Minibinder variants against an invasion associated locus B family protein

The target was the invasion associated locus B family protein from Roseivivax.

Target sequence: MTMRLTHLALIAAMSAAPAFAQDATTGTTPEAEAPAGAAQDQGTEAPAGETAAPEAQTGDADEGVQNALDTGEAVNAQPDQDRTFIKSEEGEWQVECVRLPDGSEGPCQLFQLLEAAEGNPVAEARIFKVEGGGQVVAGANMIVPLETLLTQKLTIAVDNGQAKRYDFAFCTQIGCIARIGFTQEDVNQFRRGAVARVSIVPALAPDQQVVTEMSLSGFTAGFDALEPIQTQ

Starting binder sequence: MKVRITVDDKYVYVYIEDPKGNIYRFVFRRELLEIPFFFFMYNGDDYLAILLRPEGEDKYVLEIYFNGDYYVYRN

The predicted pose of the binder on its target:
């Protein structure tokens, strides 16, 4: 059956990650605080009854039911799906933007799900445009599985070009993240290239390499559609 | 939303307490923040996006998007 799902879909795993970052700052082991507090807060209020409160069962059948159900429409209107949107799709890239409270466009980034040779989702590439960052004209978050051997770094090679290695910056429950700054030359390589190979080493199989292909089809159009994030 | 941004000679420290009481702490090496930190995640049904960028010497702006609401903080 379908097994490539969404383990990388980042659905539930995201919440504990901030707790990890917190623990790094203390030096002592306050695990008890971080996990308990985060889990409790998200479990008690966020999702439970109110937002999705499908009191729709007031839909007991009566012509008055129509009037009673008016209360449901306000609650059942598209929760959560207004938080981001796909502005456009360019080749293998999606331009995904945050939606501001007034409904207008917030910051955008390119998104591509990276798959291993057999189509198993392995990683995410998220690239944003930068203005005022000196030599850096784009930034990226490359998100890989938690079971990655971090000391072997993340490797990117465009087509038959020179491989470059990047350090991981931190991990959350959604994965380990390499924060990358791309120069104009790096971006030009992506514009001209067909495929970038993104490689990691599994922690539990350190003699192996997982290679994913990051298609550059549509990169130029997608990148040109990004509004830059200002750094000054 | 409760936020604290602290800067020393090597690091930028960010504390965020969202409206539901979840706490997020980040520590960045200052030289790495020449690249804006743009990160988002879901925490259960909650959506959090963070944009941290320099705005001057020892000055940073943090933009937070939480479940459709928008917040801006500066140190």
């Amino acid at each position: 059956m379908t097994m490539r799902l969404t383990h990388l879909a980042l659905i539930a795993a995201m919440s504990a990650a901030p707790a990890f970052a917190q623990d790094a700052t203390t030096g002592t082991t306050p695990e008890a605080e971080a996990p308990a507090g985060a889990a409790q807060d998200q479990g008690t209020e966020a999702p439970a009854g109110e937002t999705a409160a499908p009191e729709a069962q007031t839909g007991d059948a009566d012509e008055g039911v129509q009037n009673a159900l008016d209360t449901g429409e306000a609650v059942n209107a598209q929760p959560d799906q207004d938080r981001t949107f796909i502005k456009s799709e360019e080749g293998e890239w999606q331009v995904e933007c945050v939606r501001l409270p007034d409904g207008s466009e917030g910051p955008c980034q390119l998104f591509q799900l990276l798959e291993a040779a057999e189509g198993n989702p392995v990683a995410e590439a998220r690239i944003f445009k930068v203005e005022g960052g000196g030599q850096v004209v784009a930034g990226a978050n490359m998100i890989v599985p938690l079971e990655t051997l971090l000391t072997q770094k993340l490797t990117i090679a465009v087509d038959n070009g020179q491989a470059k290695r990047y350090d991981f910056a931190f991990c959350t429950q959604i994965g380990c993240i390499a924060r990358i700054g791309f120069t104009q030359e790096d971006v030009n390589q992506f514009r001209r290239g067909a495929v970038a190979r993104v490689s990691i080493v599994p922690a539990l199989a350190p003699d192996q390499q997982v290679v994913t292909e990051m298609s550059l089809s549509g990169f130029t159009a997608g990148f040109d559609a990004l509004e830059p994030i200002q750094t000054q | 939303m409760k936020v604290r941004i602290t800067v020393d000679d090597k690091y930028v420290y960010v504390y965020i307490e969202d409206p539901k009481g979840n706490i997020y702490r980040f520590v960045f090496r200052r030289e790495l923040l020449e690249i804006p930190f743009f990160f988002f995640m879901y925490n259960g049904d909650d959506y959090l996006a963070i944009l941290l960028r320099p705005e001057g010497e020892d000055k940073y702006v943090l933009e937070i998007y939480f479940n459709g609401d928008y917040y801006v903080y500066r140190n």

All structures and binding outcomes here were predicted by computation, and none was measured in an experiment.

1. I35L+F38V+Y70M was less likely to bind than the start, by the model. Originally, binder Ile35 and Phe38 shared target Phe128, and binder Tyr70 rested on target Pro101. The variant could not be placed reliably, so its contacts were unknown. The start remained the current lead.

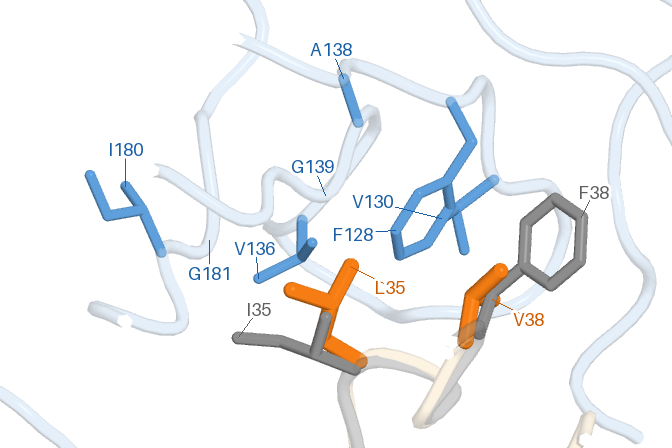
I35L+F38V overlaid on the earlier pose near target Phe128 and Val136, with old side chains gray, new ones orange and target residues blue. The close-ups each come from a single predicted structure, whose polar contacts are dashed; a bond that most other predictions lack is treated as absent in the text.

2. R25Q+Y47F was far more likely to bind, by the model, and became the current lead. Binder Phe47 kept the tyrosine's packing against target Arg83 and Thr84, while Gln25 only grazed target Phe20. The binder shifted, bringing its Phe26, Phe38 and Phe40 against target Phe170, Cys108 and Glu96, respectively. Removing a hydroxyl may have made the ring at 47 easier to bury, though neither mutation was tested alone.

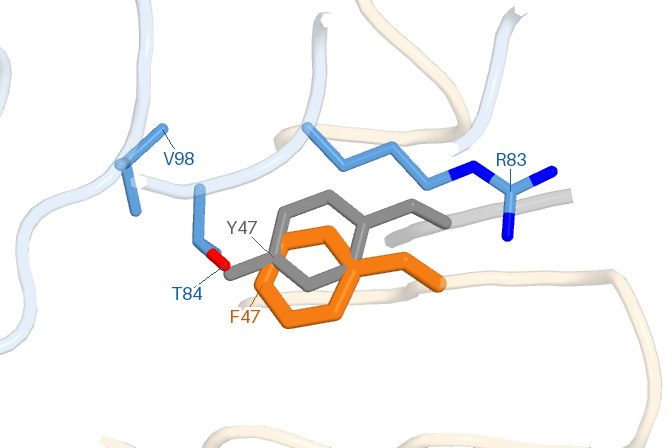
Y47F beside target Arg83, Thr84 and Val98.

3. The model rated Y15L+V27N+D69H less likely to bind than the current lead. Binder positions 15 and 27 made no steady target contact before or after, and 69 still just brushed target Pro101. A backbone hydrogen bond between binder Pro54 and target Gln232 disappeared, suggesting an indirect effect.

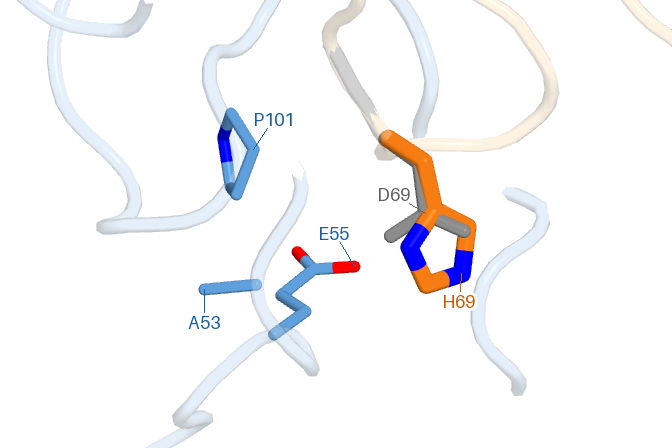
D69H with target Ala53, Glu55 and Pro101.

4. N22M+V27Y lowered the modelled likelihood of binding. Binder position 22 stayed out of the interface. Binder Tyr27 gained packing on target Asp23, but Phe38 lost target Cys108 as the pose moved, possibly an unfavorable exchange.

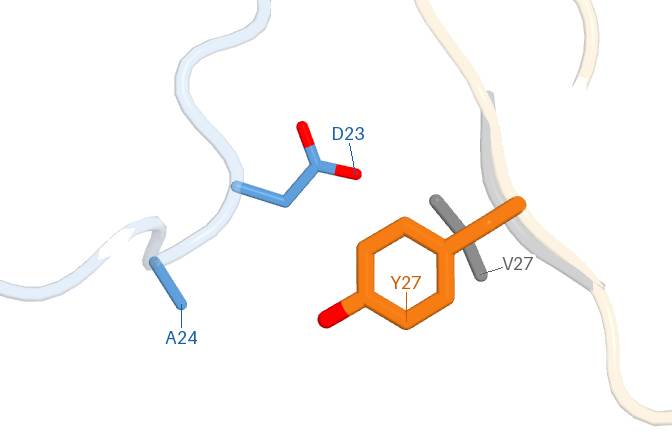
V27Y near target Asp23 and Ala24.

5. With N43T+F47Q+Y71M, predicted binding was far less likely. Binder Thr43 lost the asparagine's hydrogen bond to target Gln173, and position 71 remained unengaged. Binder Gln47 still met target Arg83 and Thr84 and added a hydrogen bond to the latter's backbone, which may have been poor compensation for an aromatic ring.

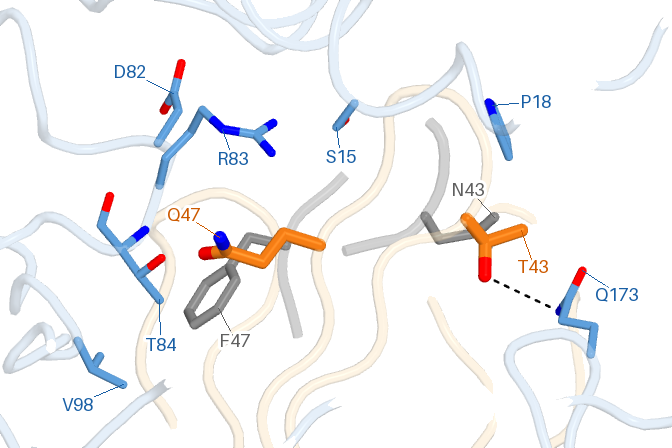
F47Q+N43T with target Arg83, Thr84, Val98 and Gln173.

6. V14Y+N67H+Y73F left the design far less likely to bind, by the model. Replacing binder Asn67 removed its hydrogen bond to target Arg83, and contacts with target Thr172, Gln173 and Ile174 were lost elsewhere. Binder positions 14 and 73 had no lasting target contact, but could have acted through the fold.

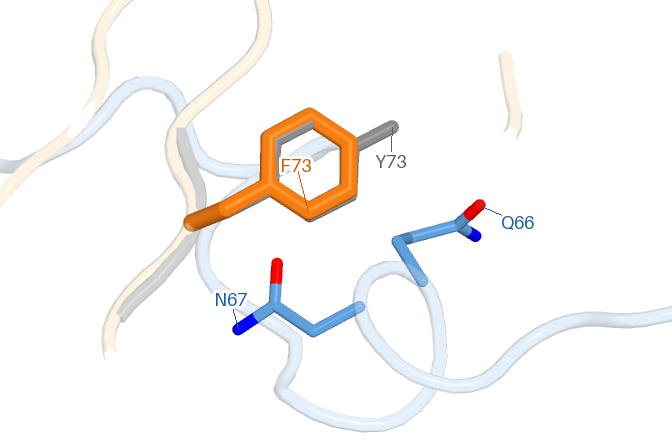
Y73F with target Gln66 and Asn67.

7. L32S+Y65F was predicted more likely to bind and became the current lead. Binder Ser32 kept the backbone hydrogen bond to target Arg179, which binder Phe28 now also contacted. Binder Phe65 covered target Val98, Leu100 and Pro107, as tyrosine had. This nonpolar patch plausibly suited a ring without a hydroxyl, although either mutation could have produced the gain.

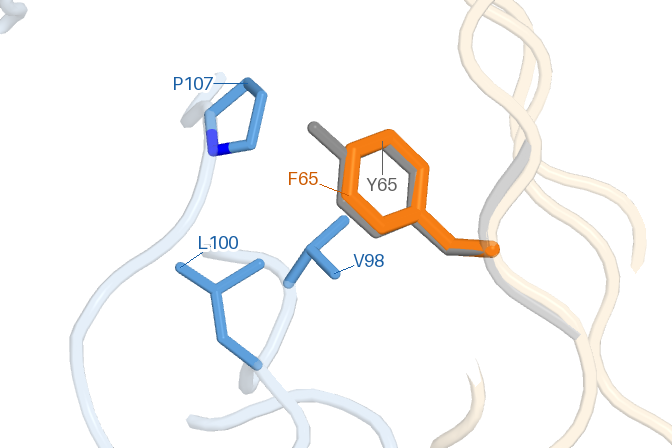
Y65F against target Val98, Leu100 and Pro107.

8. F38W+Y42L+D45Q made binding far less likely in the model. Binder Trp38 reached target Val98 but gave up target Cys108 and Ile229. Binder Leu42 lacked the hydroxyl with which tyrosine had bonded to target Thr84 and Glu96, and Gln45 lost a backbone hydrogen bond to target Arg83. Both added bulk and missing polar contacts may have mattered.

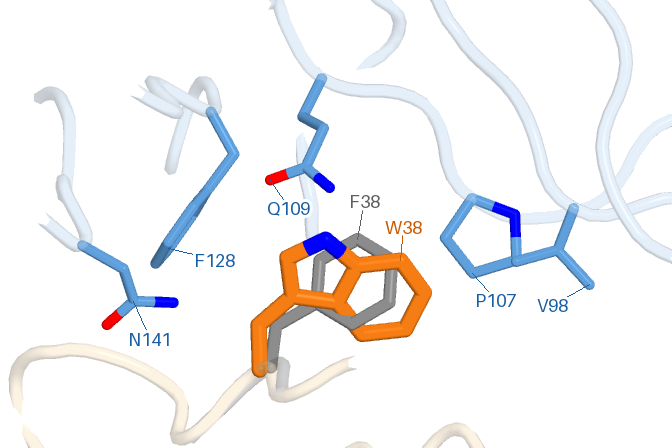
F38W among target Val98, Pro107, Gln109, Phe128 and Asn141.

9. By the model, F47E+F65L was far less likely to bind. Binder Glu47 formed hydrogen bonds to target His7 and Thr84 but lost target Val98, which Phe47 contacted in the current lead. Binder Leu65 kept target Val98 and traded target Leu100 and Pro107 for Arg83. Removing both rings probably left this nonpolar surface poorly covered.

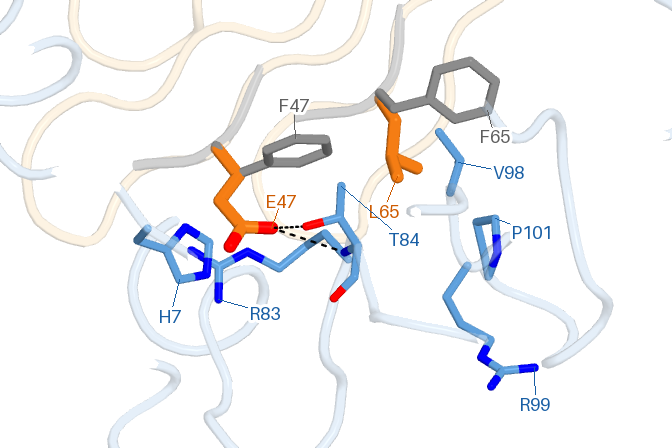
F47E+F65L with target His7, Arg83, Thr84 and Val98.

10. S32L+D46N+F47Y sharply reduced the predicted likelihood of binding. Contacts at binder positions 32 and 46 were unchanged. Binder Tyr47 no longer packed against target Val98, and Tyr42 lost its hydrogen bond to target Glu96, consistent with the restored hydroxyl disturbing the local fit.

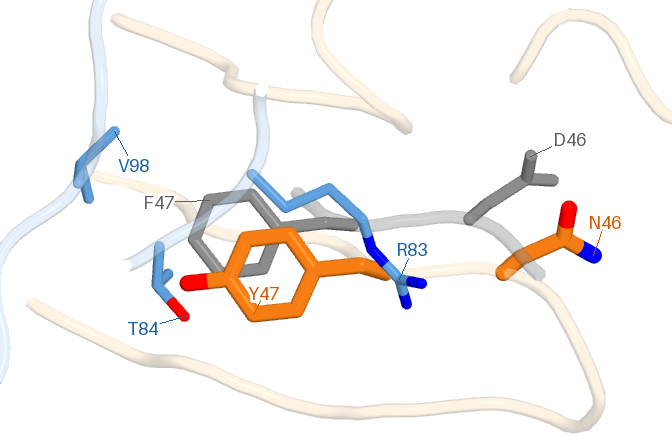
F47Y+D46N near target Arg83, Thr84 and Val98.

11. F47Y+R53K was also far less likely to bind, by the model. Binder Lys53 preserved the arginine's hydrogen bond to the backbone of target Gln230, whereas Tyr47 again lost target Val98. The repeated loss pointed toward the hydroxyl, without isolating it.

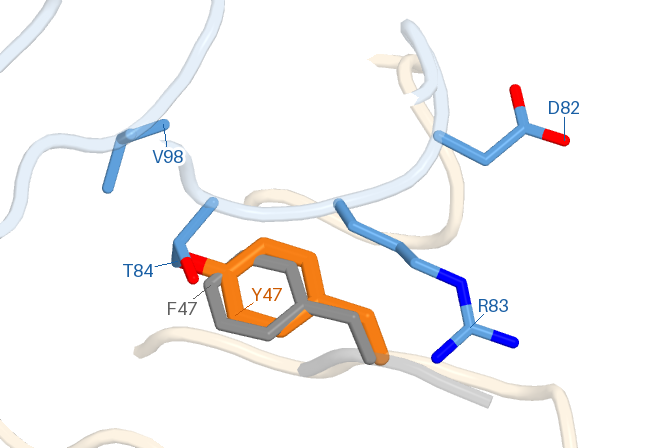
F47Y beside target Asp82, Arg83, Thr84 and Val98.

12. F37I+N43L+G68Y was about as likely to bind in the model, and the current lead was kept. Binder Ile37 retained target Arg179 but lost Phe170. Binder Leu43 and Tyr68 made firmer contacts than their predecessors, the first with target Gln173 and the second with target Pro79 and Arg83. Binder Phe39 lost target Ile174 and Ile177, so gains and losses may have cancelled.

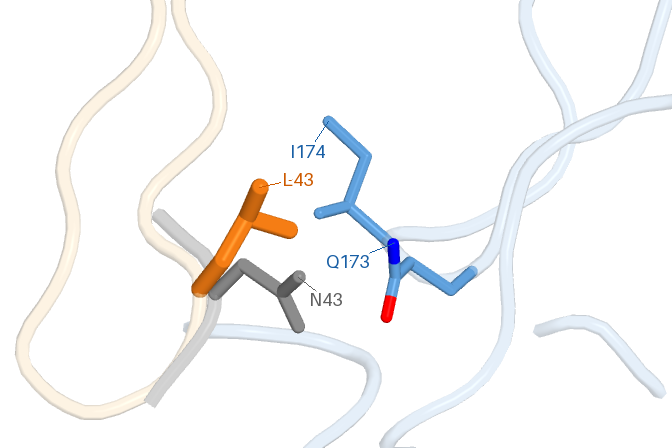
N43L next to target Gln173 and Ile174.

13. The model found F37M+F40Y less likely to bind. Binder Met37 kept the packing on target Phe170 and Arg179, and Tyr40 added hydrogen bonds to target Glu96, Gln109 and Arg126. However, binder Tyr42 and Asp45 lost theirs to target Glu96 and Arg83, respectively. The new hydroxyl may have competed with an existing polar network.

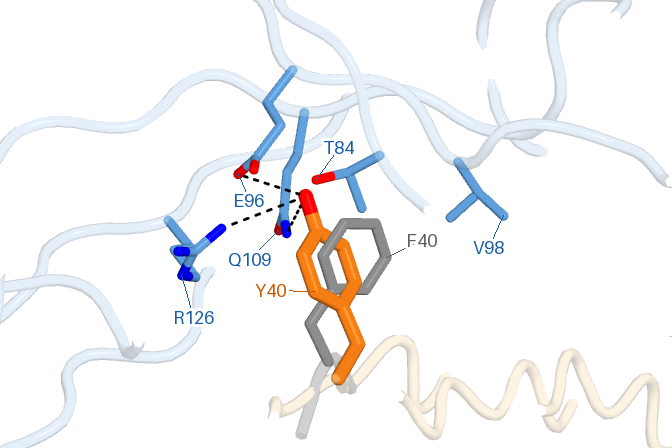
F40Y among target Thr84, Glu96, Val98, Gln109 and Arg126.

14. F38L+A49G+V61K was more likely to bind, by the model, and took over as the current lead. Binder Leu38 released target Cys108 and Gln109 but kept target Pro107, Phe128 and Ile229, along with the backbone hydrogen bond to target Asn141. Binder Gly49 lost a marginal contact with target Val98, position 61 stayed outside the interface, and Tyr42 gained packing on target Glu96. Smaller side chains may have let the binder settle better, but the contacts did not clearly explain the gain.

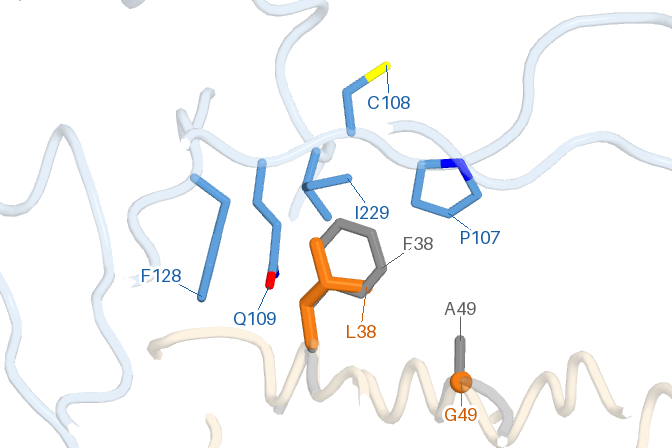
F38L+A49G with target Pro107, Cys108, Gln109, Phe128 and Ile229.

15. For S32D+L33G+F40Y, binding was computed to be far less likely. Binder Asp32 kept the backbone hydrogen bond to target Arg179 but, despite its complementary charge, lost the serine's side-chain bond. Binder Gly33 lost a faint contact with that arginine and may have loosened the helix. Binder Tyr40 bonded to the backbone of target Pro107, while Pro36 lost its bond to target Arg179.

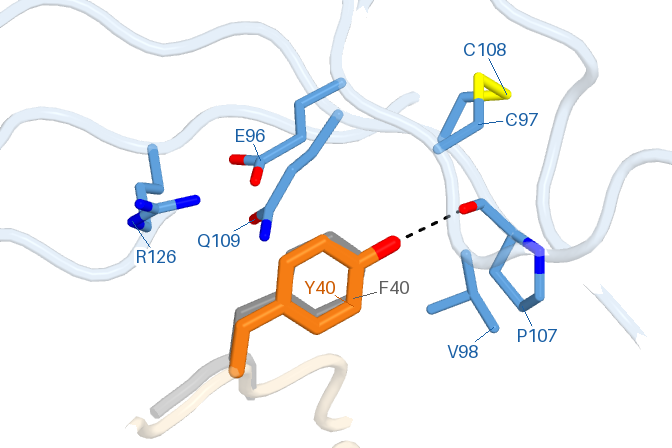
F40Y near target Glu96, Val98, Pro107 and Gln109.

16. I23V+L38D+F47Y came out far less likely to bind in the model. Binder position 23 had no steady target contact either way. Binder Asp38 lost target Pro107 and put a charge against nonpolar target Phe128 and Ile229, probably at a cost in shedding water. Binder Tyr47 once more lost target Val98.

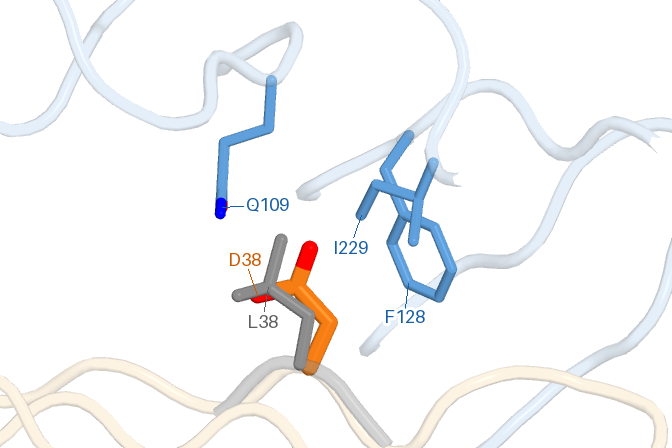
L38D beside target Gln109, Phe128 and Ile229.

17. P36L+G68H was far less likely to bind, by the model. Binder Pro36 had lain against target Val130, Ile229 and Thr231, its backbone bonded to target Arg179, whereas Gly68 had only skimmed the target. Proline's rigidity may have shaped its loop, but the variant gave no dependable pose for checking this.

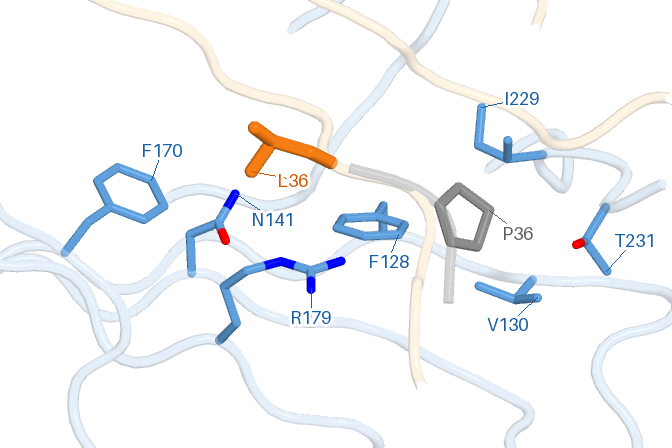
P36L overlaid on the earlier pose near target Val130, Arg179, Ile229 and Thr231.

The best design overall came from step 14 and carried R25Q+L32S+F38L+Y47F+A49G+V61K+Y65F. By the model, it was far more likely to bind than the start, and its interface was predicted with confidence.

Final binder sequence: MKVRITVDDKYVYVYIEDPKGNIYQFVFRRESLEIPFLFFMYNGDDFLGILLRPEGEDKYKLEIFFNGDYYVYRN

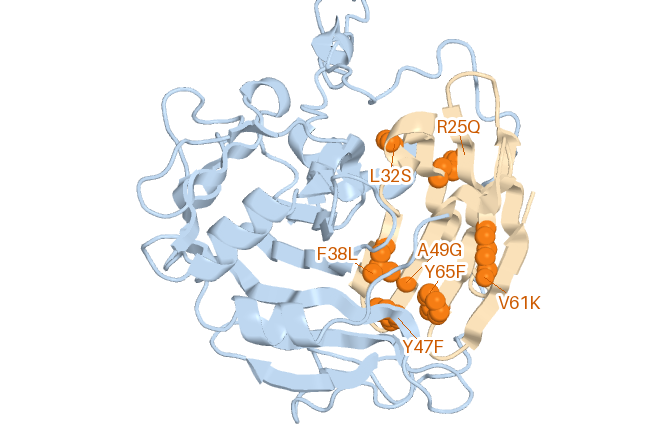
The final complex, with the target pale blue, the binder pale orange and side chains differing from the start as orange spheres.

The predictions favored a binder strand spanning positions 37 to 43, hydrogen-bonded through its backbone to target Asn141, with nonpolar packing around it. Because mutations came in groups, individual preferences remained inferences. The most consistent was phenylalanine at binder 47, against target Arg83, Thr84 and Val98. The favored binder also set Phe65 on target Val98, Leu100 and Pro107, Leu38 on target Pro107, Phe128 and Ile229, and Phe40 on target Glu96, Val98 and Gln109.

For polar anchors, the predictions favored binder Ser32 and the Ile35 and Pro36 backbone at target Arg179, binder Tyr42 at target Thr84 and Glu96, and binder Asn67 and the Asp45 backbone at target Arg83. They disfavored binders with tyrosine at 40 or 47, glutamine or glutamate at 47, valine, tryptophan or aspartate at 38, or leucine at 36, 42 or 65. Extra hydrogen bonds did not improve predicted binding where existing packing or bonds were lost alongside them.